The target is glutaredoxin from Methanoplanus: MGENLNIVVYTLEICPNCEILKTFIKANGFEYSELDLSDPVNMTELRLNNVFVREAPVLQVGDTFLTSSEIFKEGSVNADTVLPLIKGD

The starting antibody Fv, numbered sequentially along each chain: VH: EVQLLESGGGVVQPGGSLRLSCAASGFRIRRRIMNWVRQAPGRGLEWVSAIRYAGASTYYADSVKGRFTISRDNSKNTLYLQMNSLRAEDTAVYYCAKFRRYFLHTPKDPWEPYWGQGTLVTVSS VL: DIVMTQSPLSLPVTPGEPASISCRSSQSSSDEPAPMYLDWYLQKPGQSPQLLIYLTSKRASGVPDRFSGSGSGTDFTLKISRVEAEDVGVYYCMQQYQQTVTFGQGTRLEIK

Here is the predicted structure of the unmutated complex.
């Protein structure tokens, strides 16, 4: 049973923080898929998972969802929060 | 198997403080939204507080804002509720719970809700 | 916060008869839109609450098909087609589809 967690980044068309997060994930050796945050189907899925803000990015790792305020600290990715999740810890 | 075990309840005077603990097993609390729900004797259920995934965002019912603090210790897989400035109306059984989460388009998973057995807090002089 | 209002609060029922419980969510505000979905819980005497219905109409695992849920807009209903003695307890509607979680006041179902 691998730690093959599904990593999804929900983005908007113009999103500097989305690029920072995507770069961080790739730099740490992980793949991700990308979904449009403004798509009503994706917004519905996010609301069902307790994400009510429309600020990109949103990070999904398996069944766990982080908002931008949870992902970033002082303008950069909060590695202490994000790394254990994407590693499957 | 999933288990949630509350502790720390007791009798306390108005204005006093208590800290409740909820030891979790069978899952990692940092991967779930964790909740406290209370039930006064003979009364209905009242949601008290939640703490989100690893991001540590917290939410409170208006009745407890400023007085209660939810927290977690991921290394001990334990949820806490610090209750300060306690009032008679805070008398209740306090439950630790994780609720069912849903995906409209994802496969089914072990998202069953779990509630602890509760711990009684009595605020009386 | 969203307010969930249940009706009735007390529901005496003869075994074998149907029962219906309604739950209404408060209107959307600028900061808290009305919940799209609703869950139902049953708390039997001396027990922790157990989930009956989620996403308005889906039965939880092990829940008999005599329980059904429906709703649209702000109005939601739990129906029991034929009440049995084991159905005694307090029924709560609950929303968890907003930042906070809210329960209705509860409906006490009793056998007459």
């Amino acid at each position: 049973m691998g730690e093959n967690l599904n990593i999804v980044v929900y983005t908007l068309e113009i999103c500097p923080n989305c690029e920072i997060l995507k770069t961080f994930i790739k730099a740490n050796g992980f793949e991700y898929s990308e979904l449009d945050l403004s798509d009503p189907v994706n917004m519905t899925e996010l609301r069902l998972n307790n994400v009510f803000v429309r600020e990109a990015p949103v990070l999904q790792v398996g069944d766990t969802f982080l908002t931008s305020s949870e992902i970033f600290k002082e303008g950069s990715v909060n590695a202490d929060t994000v790394l254990p999740l994407i590693k499957g810890d | 198997e999933v288990q949630l075990l509350e502790s720390g309840g007791g009798v306390v005077q108005p204005g006093g403080s208590l800290r409740l603990s909820c030891a979790a097993s069978g899952f990692r609390i940092r991967r779930r939204i964790m909740n406290w729900v209370r039930q006064a004797p003979g009364r209905g259920l009242e949601w008290v507080s939640a703490i989100r995934y690893a991001g540590a965002s917290t939410y409170y019912a208006d009745s407890v804002k400023g007085r209660f603090t939810i927290s977690r210790d991921n290394s001990k897989n334990t949820l806490y509720l610090q209750m300060n400035s306690l009032r008679a109306e805070d008398t209740a059984v306090y439950y630790c719970a994780k609720f069912r989460r849903y995906f409209l388009h994802t496969p089914k998973d072990p998202w069953e809700p779990y509630w602890g057995q509760g711990t009684l807090v009595t605020v009386s002089s | 916060d969203i307010v969930m209002t249940q009706s009735p609060l007390s529901l005496p029922v003869t075994p074998g008869e149907p029962a219906s419980i309604s739950c209404r969510s408060s209107q959307s505000s600028s900061d808290e839109p009305a919940p799209m979905y609703l869950d139902w819980y049953l708390q039997k005497p001396g027990q922790s609450p157990q989930l009956l219905i989620y996403l308005t109409s889906k039965r939880a695992s092990g829940v008999p098909d005599r329980f059904s849920g429906s709703g649209s807009g702000t109005d939601f209903t739990l129906k029991i087609s034929r009440v049995e003695a084991e159905d005694v307890g307090v029924y709560y509607c609950m929303q968890q589809y907003q930042q906070t979680v809210t329960f209705g006041q509860g409906t006490r179902l009793e056998i007459k």

Every structure and binding outcome here comes from computation, not from experiment.

What does heavy Y102P, in CDR-H3, do to the starting design?

Result: Predicted affinity increases, and this variant becomes the running best. Heavy Tyr102 hydrogen-bonded to target Asn49 through its backbone, whereas proline rests against target Leu48, and neighbouring heavy Arg101 now bonds to Asn49. Proline's compact, nonpolar ring plausibly suits the leucine, enough to offset lost hydrogen bonds to target Glu45 and Asp63.

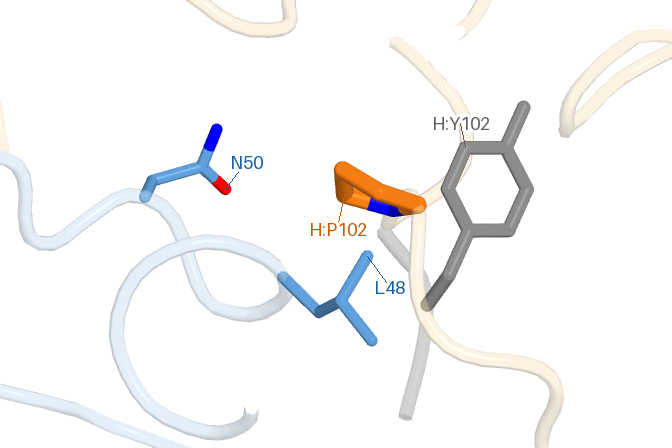
Heavy Y102P near Leu48 and Asn50, with the old side chain gray, the new one orange and target residues blue. Only one of the repeated predictions is pictured each time, with dashes for its possible hydrogen bonds; some don't hold up in repeat predictions, and the text doesn't count them.

How does heavy R31Q, in CDR-H1, compare?

Result: Predicted binding is weaker. Heavy Arg31 bonded to the backbone of target Val61 and touched Leu85. Glutamine instead meets target Leu5 and forms hydrogen bonds with Asp63, Thr64 and Leu85, while heavy Arg52 and Ser57 stop packing against target Glu70. These mixed changes do not clearly explain the decline.

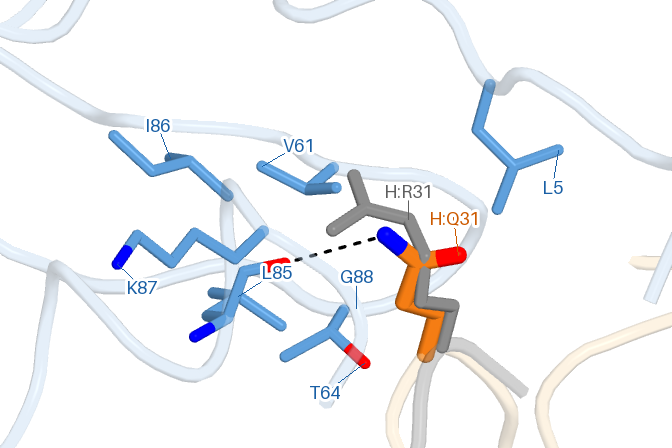
Heavy R31Q near target Leu5, Val61, Thr64 and Leu85.

What follows from heavy R101Q/F103Y with light Y37D/Y97L?

Result: The variant is far inferior by the score, with no reliable binding mode. Heavy Arg101 had bonded to target Asn49 and Asp63, and light Tyr37 lay against target Leu48; the other replaced residues made only glancing contacts. Putting a charged aspartate beside leucine may be costly, but no edit is isolated.

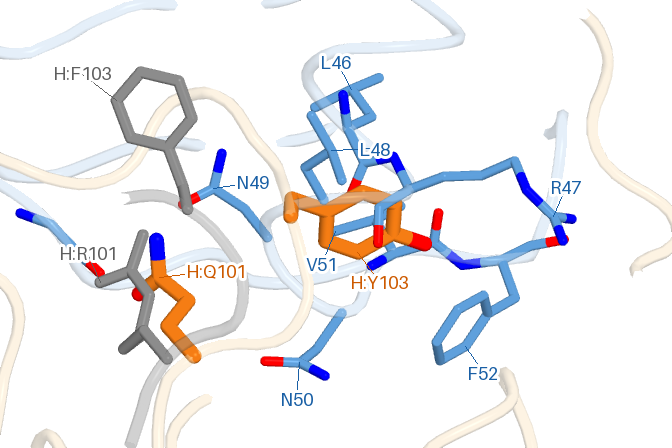
Heavy R101Q/F103Y near target Leu48, Asn49 and Asp63.

And if heavy R31Q is paired with light Y97V?

Result: Predicted affinity decreases sharply, and the model cannot place the antibody with confidence. Light Tyr97, in CDR-L3, only grazed target Arg47 and Phe52. Yet R31Q alone did less harm, suggesting that this tyrosine matters more than its contacts imply, perhaps by supporting the loops.

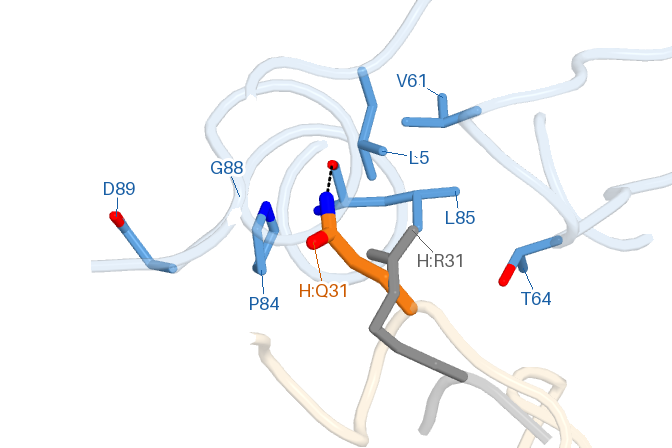
Heavy R31Q beside target Val61, Thr64 and Leu85.

What about heavy A54V with light Y97I?

Result: The pair underperforms badly in silico, leaving the complex uncertain. Heavy Ala54, in CDR-H2, sat at the edge of target Leu66, Thr81 and Leu85, where a branched valine may not fit. Light Tyr97 also loses its ring again, so either edit could be responsible.

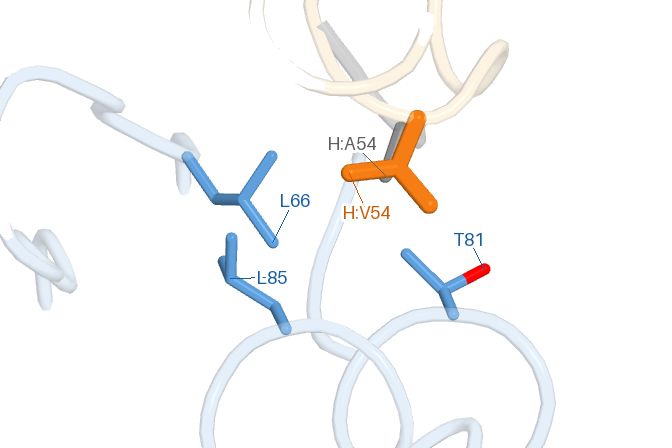
Heavy A54V near target Leu66, Thr81 and Leu85.

How does heavy R30T/R31V/W111I fare?

Result: Predicted affinity is essentially unchanged, and the running best stays. As the antibody shifts, heavy position 30 moves from target Leu85 to Gly88 and Asp89. Heavy Val31 nestles against target Leu5, Val61 and Leu85, with its backbone bonding to Asp63 and Thr64. These gains apparently balance the loss of heavy Trp111's contact with target Asp63 and heavy Arg52's bonds to target Asn50 and Phe65.

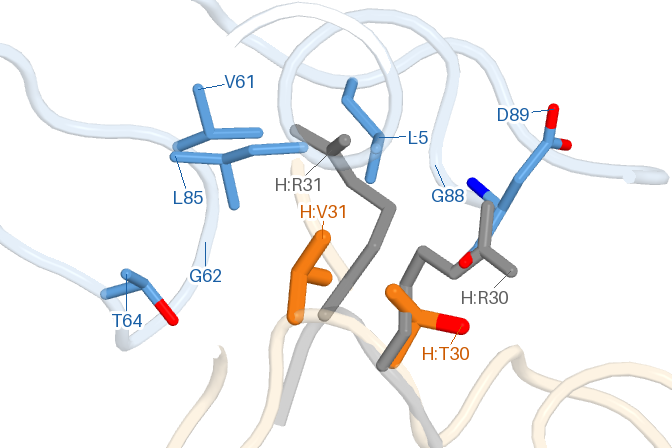
Heavy R30T/R31V near target Leu5, Val61, Leu85 and Asp89.

What does light Q99G do on its own?

Result: This edit is expected to reduce affinity greatly, and no dependable pose emerges. Light Gln99, in CDR-L3, lay against target Phe52. Glycine removes that side chain and adds flexibility, which probably matters while the antibody's orientation relies on this contact.

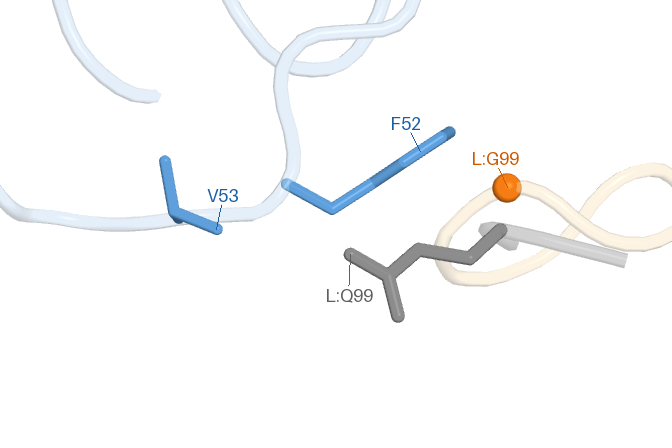
Light Q99G near target Phe52 and Val53.

Where does heavy R52Y/A54V/S57Y/P102W lead?

Result: Predicted binding is much weaker, without a credible docked arrangement. Heavy Arg52 had a salt bridge to target Glu70 and bonds to the Asn50 and Phe65 backbones, and heavy Ser57 also bonded to Glu70. Tyrosines cannot replace the positive charge, and valine and tryptophan may crowd their sites, though the causes cannot be separated.

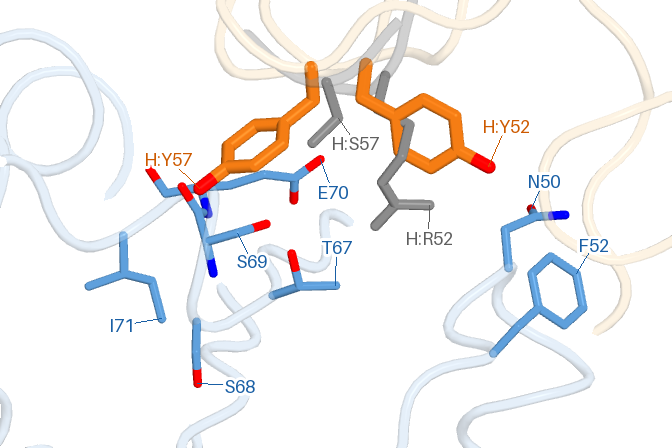
Heavy R52Y/S57Y near target Asn50 and Glu70.

What happens with heavy R30I/F99L/F103L?

Result: The variant is superior by the score, and all three edits enter the running best. Heavy Ile30 contacts target Pro84, where arginine touched Leu85. Heavy Leu103, like the phenylalanine before it, only brushes target Leu48 and Asn49, and heavy position 99 still has no lasting contact. The antibody repositions, bringing heavy Ala54 onto target Thr81 and light Gln98 onto target Phe52, so the gain may reflect overall fit.

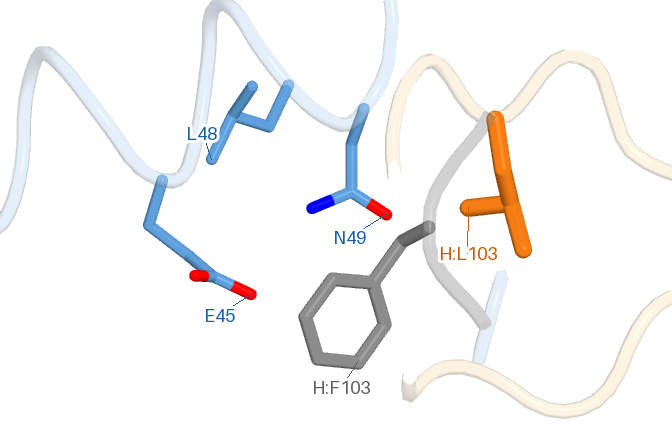
Heavy F103L near target Glu45, Leu48 and Asn49.

How does heavy Y53F/A54V/R101Y/L104I compare with that design?

Result: It is far inferior by the score, and its placement is unresolved. Heavy Tyr53 had rested on target Thr64 and Phe65, heavy Ala54 on target Thr81 and Leu85, and heavy Arg101 bonded to target Asn49. Even conservative edits may upset a close fit, but the blame cannot be assigned.

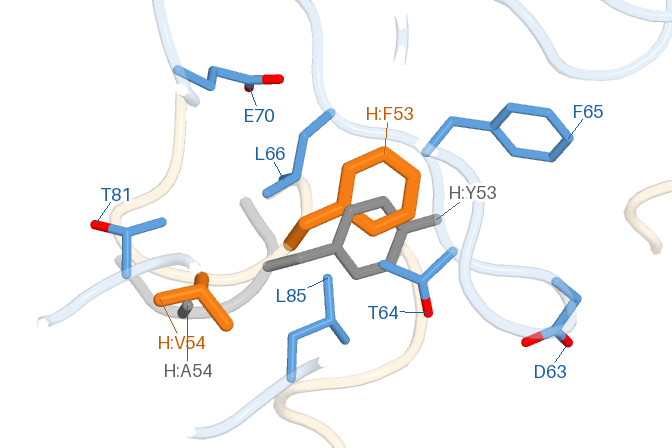
Heavy Y53F/A54V near target Thr64, Phe65, Thr81 and Leu85.

What is the effect of heavy R32Y/P110L?

Result: The pair outperforms the running best in silico and replaces it. Heavy Arg32 formed a salt bridge with target Asp63; tyrosine instead lies against Gly62 and Asp63, with a backbone bond to Thr64. Heavy Leu110 just reaches target Glu3. The pose moves again, and heavy Arg28 and Ile30 gain bonds to target Gly88 and Thr64, respectively. Closer seating of CDR-H1 seems to outweigh the lost charge pair.

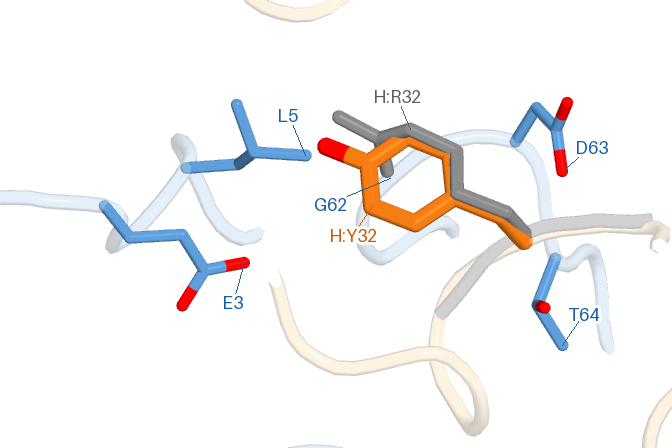
Heavy R32Y near target Gly62, Asp63 and Thr64.

What comes of heavy G26N/Y32N/Y53H?

Result: Predicted affinity decreases steeply, with no trustworthy complex. Heavy Gly26 had no stable contact, but heavy Tyr32 covered target Gly62 and Asp63, and heavy Tyr53 now spanned target Thr64, Thr81 and Leu85, bonding to Thr81's backbone. Smaller polar replacements probably leave these surfaces poorly covered.

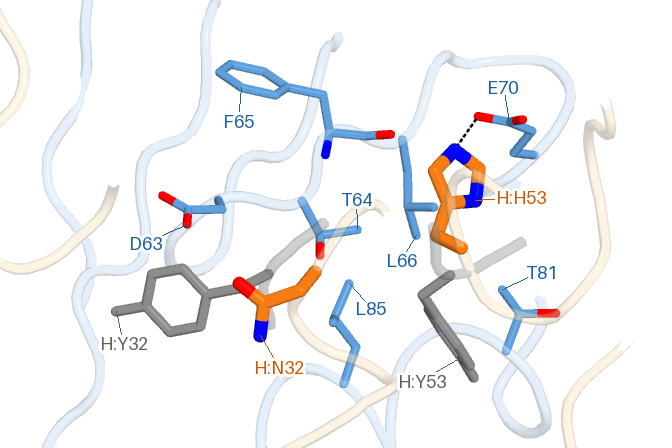
Heavy Y32N/Y53H near target Asp63, Thr64, Thr81 and Leu85.

And heavy R31L/Y32N/R101H?

Result: These edits are expected to reduce affinity severely, and the pose is again in doubt. Heavy Arg31 had a salt bridge to target Glu3 and bonds to the Leu85 and Ile86 backbones, which a leucine side chain cannot make. Heavy Tyr32's ring also goes, and histidine may fall short of target Asn49, which heavy Arg101 reached. Any of these could contribute.

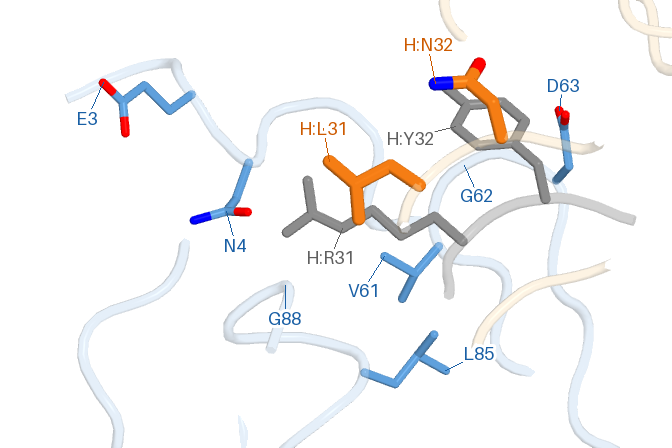
Heavy R31L/Y32N near target Glu3, Gly62, Asp63 and Leu85.

What do heavy R31Q and light Q99G do together here?

Result: Predicted binding is about level, so neither is kept. Heavy Gln31 gives up the salt bridge to target Glu3 but bonds to Asn6 and preserves the bonds to Asp63, Thr64 and Leu85. Light Gln99 had already left target Phe52 and only skimmed Asn50, which may explain why glycine is now tolerated. An edit's effect evidently depends on its background.

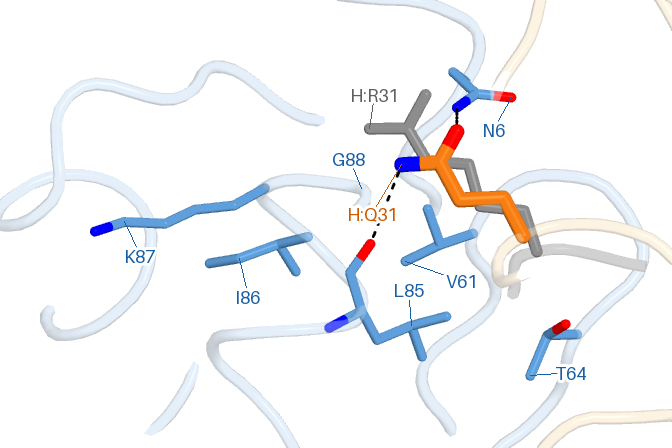
Heavy R31Q near target Asn6, Val61, Thr64 and Leu85.

What does heavy Y53Q do by itself?

Result: It underperforms by a wide margin in silico, yielding no convincing pose. Glutamine can form hydrogen bonds but lacks the broad ring that heavy Tyr53 laid across target Thr64, Thr81 and Leu85. This single edit shows that the position matters, probably through packing together with the bond to Thr81.

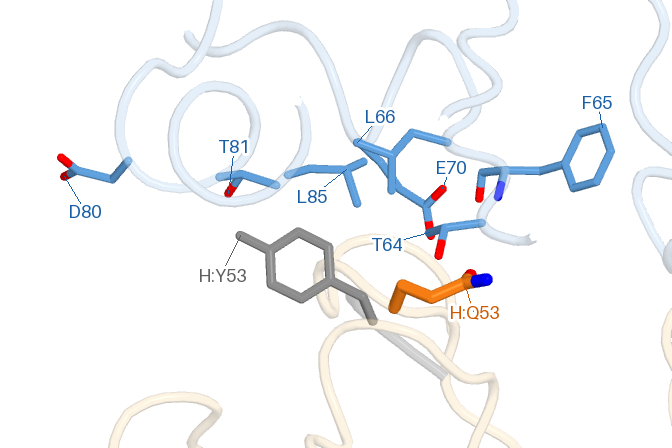
Heavy Y53Q near target Thr64, Thr81 and Leu85.

How does heavy R31Q fare with light P33L/Q98G/Q99G?

Result: Predicted affinity increases, and the variant becomes the running best. Heavy Gln31 again bonds to target Asn6. Light Leu33, in CDR-L1, reaches target Arg47, with which proline had no lasting contact, while light Gly98 gives up a backbone bond to target Asn50. Heavy Pro102 and Leu104 gain packing against target Asn49 and Val41, respectively. Since R31Q/Q99G was neutral, the gain probably involves P33L, Q98G or both.

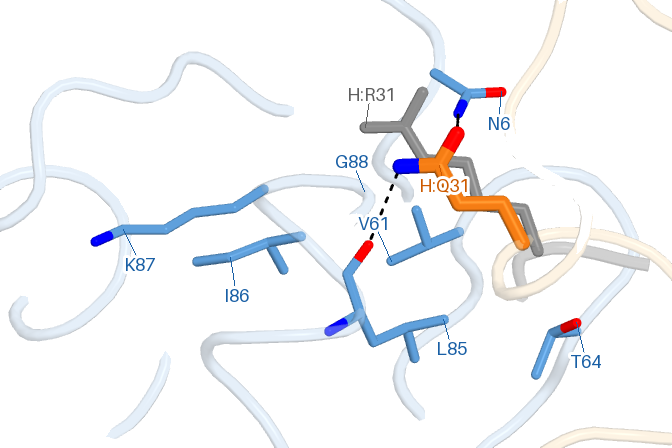
Heavy R31Q beside target Asn6, Val61, Leu85 and Gly88.

That variant is the overall best, far superior to the start by the score and with a confidently modelled interface. It carries heavy R30I/R31Q/R32Y/F99L/Y102P/F103L/P110L and light P33L/Q98G/Q99G: VH: EVQLLESGGGVVQPGGSLRLSCAASGFRIIQYIMNWVRQAPGRGLEWVSAIRYAGASTYYADSVKGRFTISRDNSKNTLYLQMNSLRAEDTAVYYCAKLRRPLLHTPKDLWEPYWGQGTLVTVSS VL: DIVMTQSPLSLPVTPGEPASISCRSSQSSSDELAPMYLDWYLQKPGQSPQLLIYLTSKRASGVPDRFSGSGSGTDFTLKISRVEAEDVGVYYCMQQYGGTVTFGQGTRLEIK

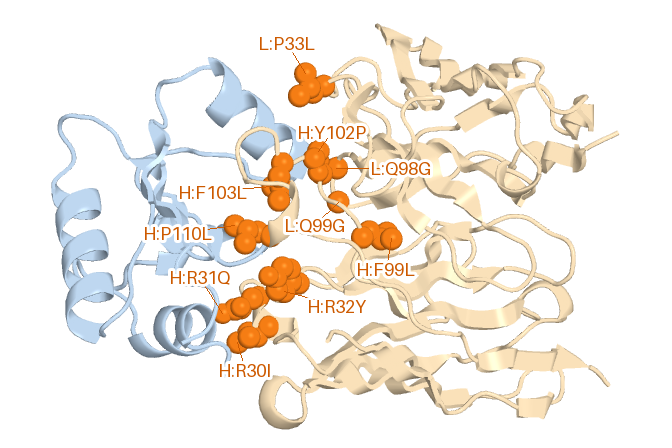
The whole final complex, with the target pale blue, the binder pale orange and side chains that differ from the start as orange spheres.

What, then, does this target want from a binder? The predictions favor a CDR-H1 seated along target residues 61 to 64 and 84 to 89, held largely by backbone hydrogen bonds. Heavy Ile30 and Tyr32 provide packing there, while position 31 can accommodate arginine, glutamine or valine, depending on the background. The clearest side-chain preference is for tyrosine at heavy 53, against target Thr81 and Leu85.

Around target Val41 to Asn49, the predictions favor proline at heavy 102, supported by nonpolar contacts from heavy Leu103 and Leu104 and light Leu33 and Tyr37. Long hydrogen-bond donors suit heavy 101 and 52, where arginines reach target Asn49 and the Phe65 backbone.

The models argue against glutamine at heavy 53, and against glycine at light 99 while that position leans on target Phe52. Heavy A54V, heavy Y32N and replacements of heavy Arg101 or light Tyr97 also warrant caution: every variant carrying one has much weaker predicted binding, although none of these edits is tested alone.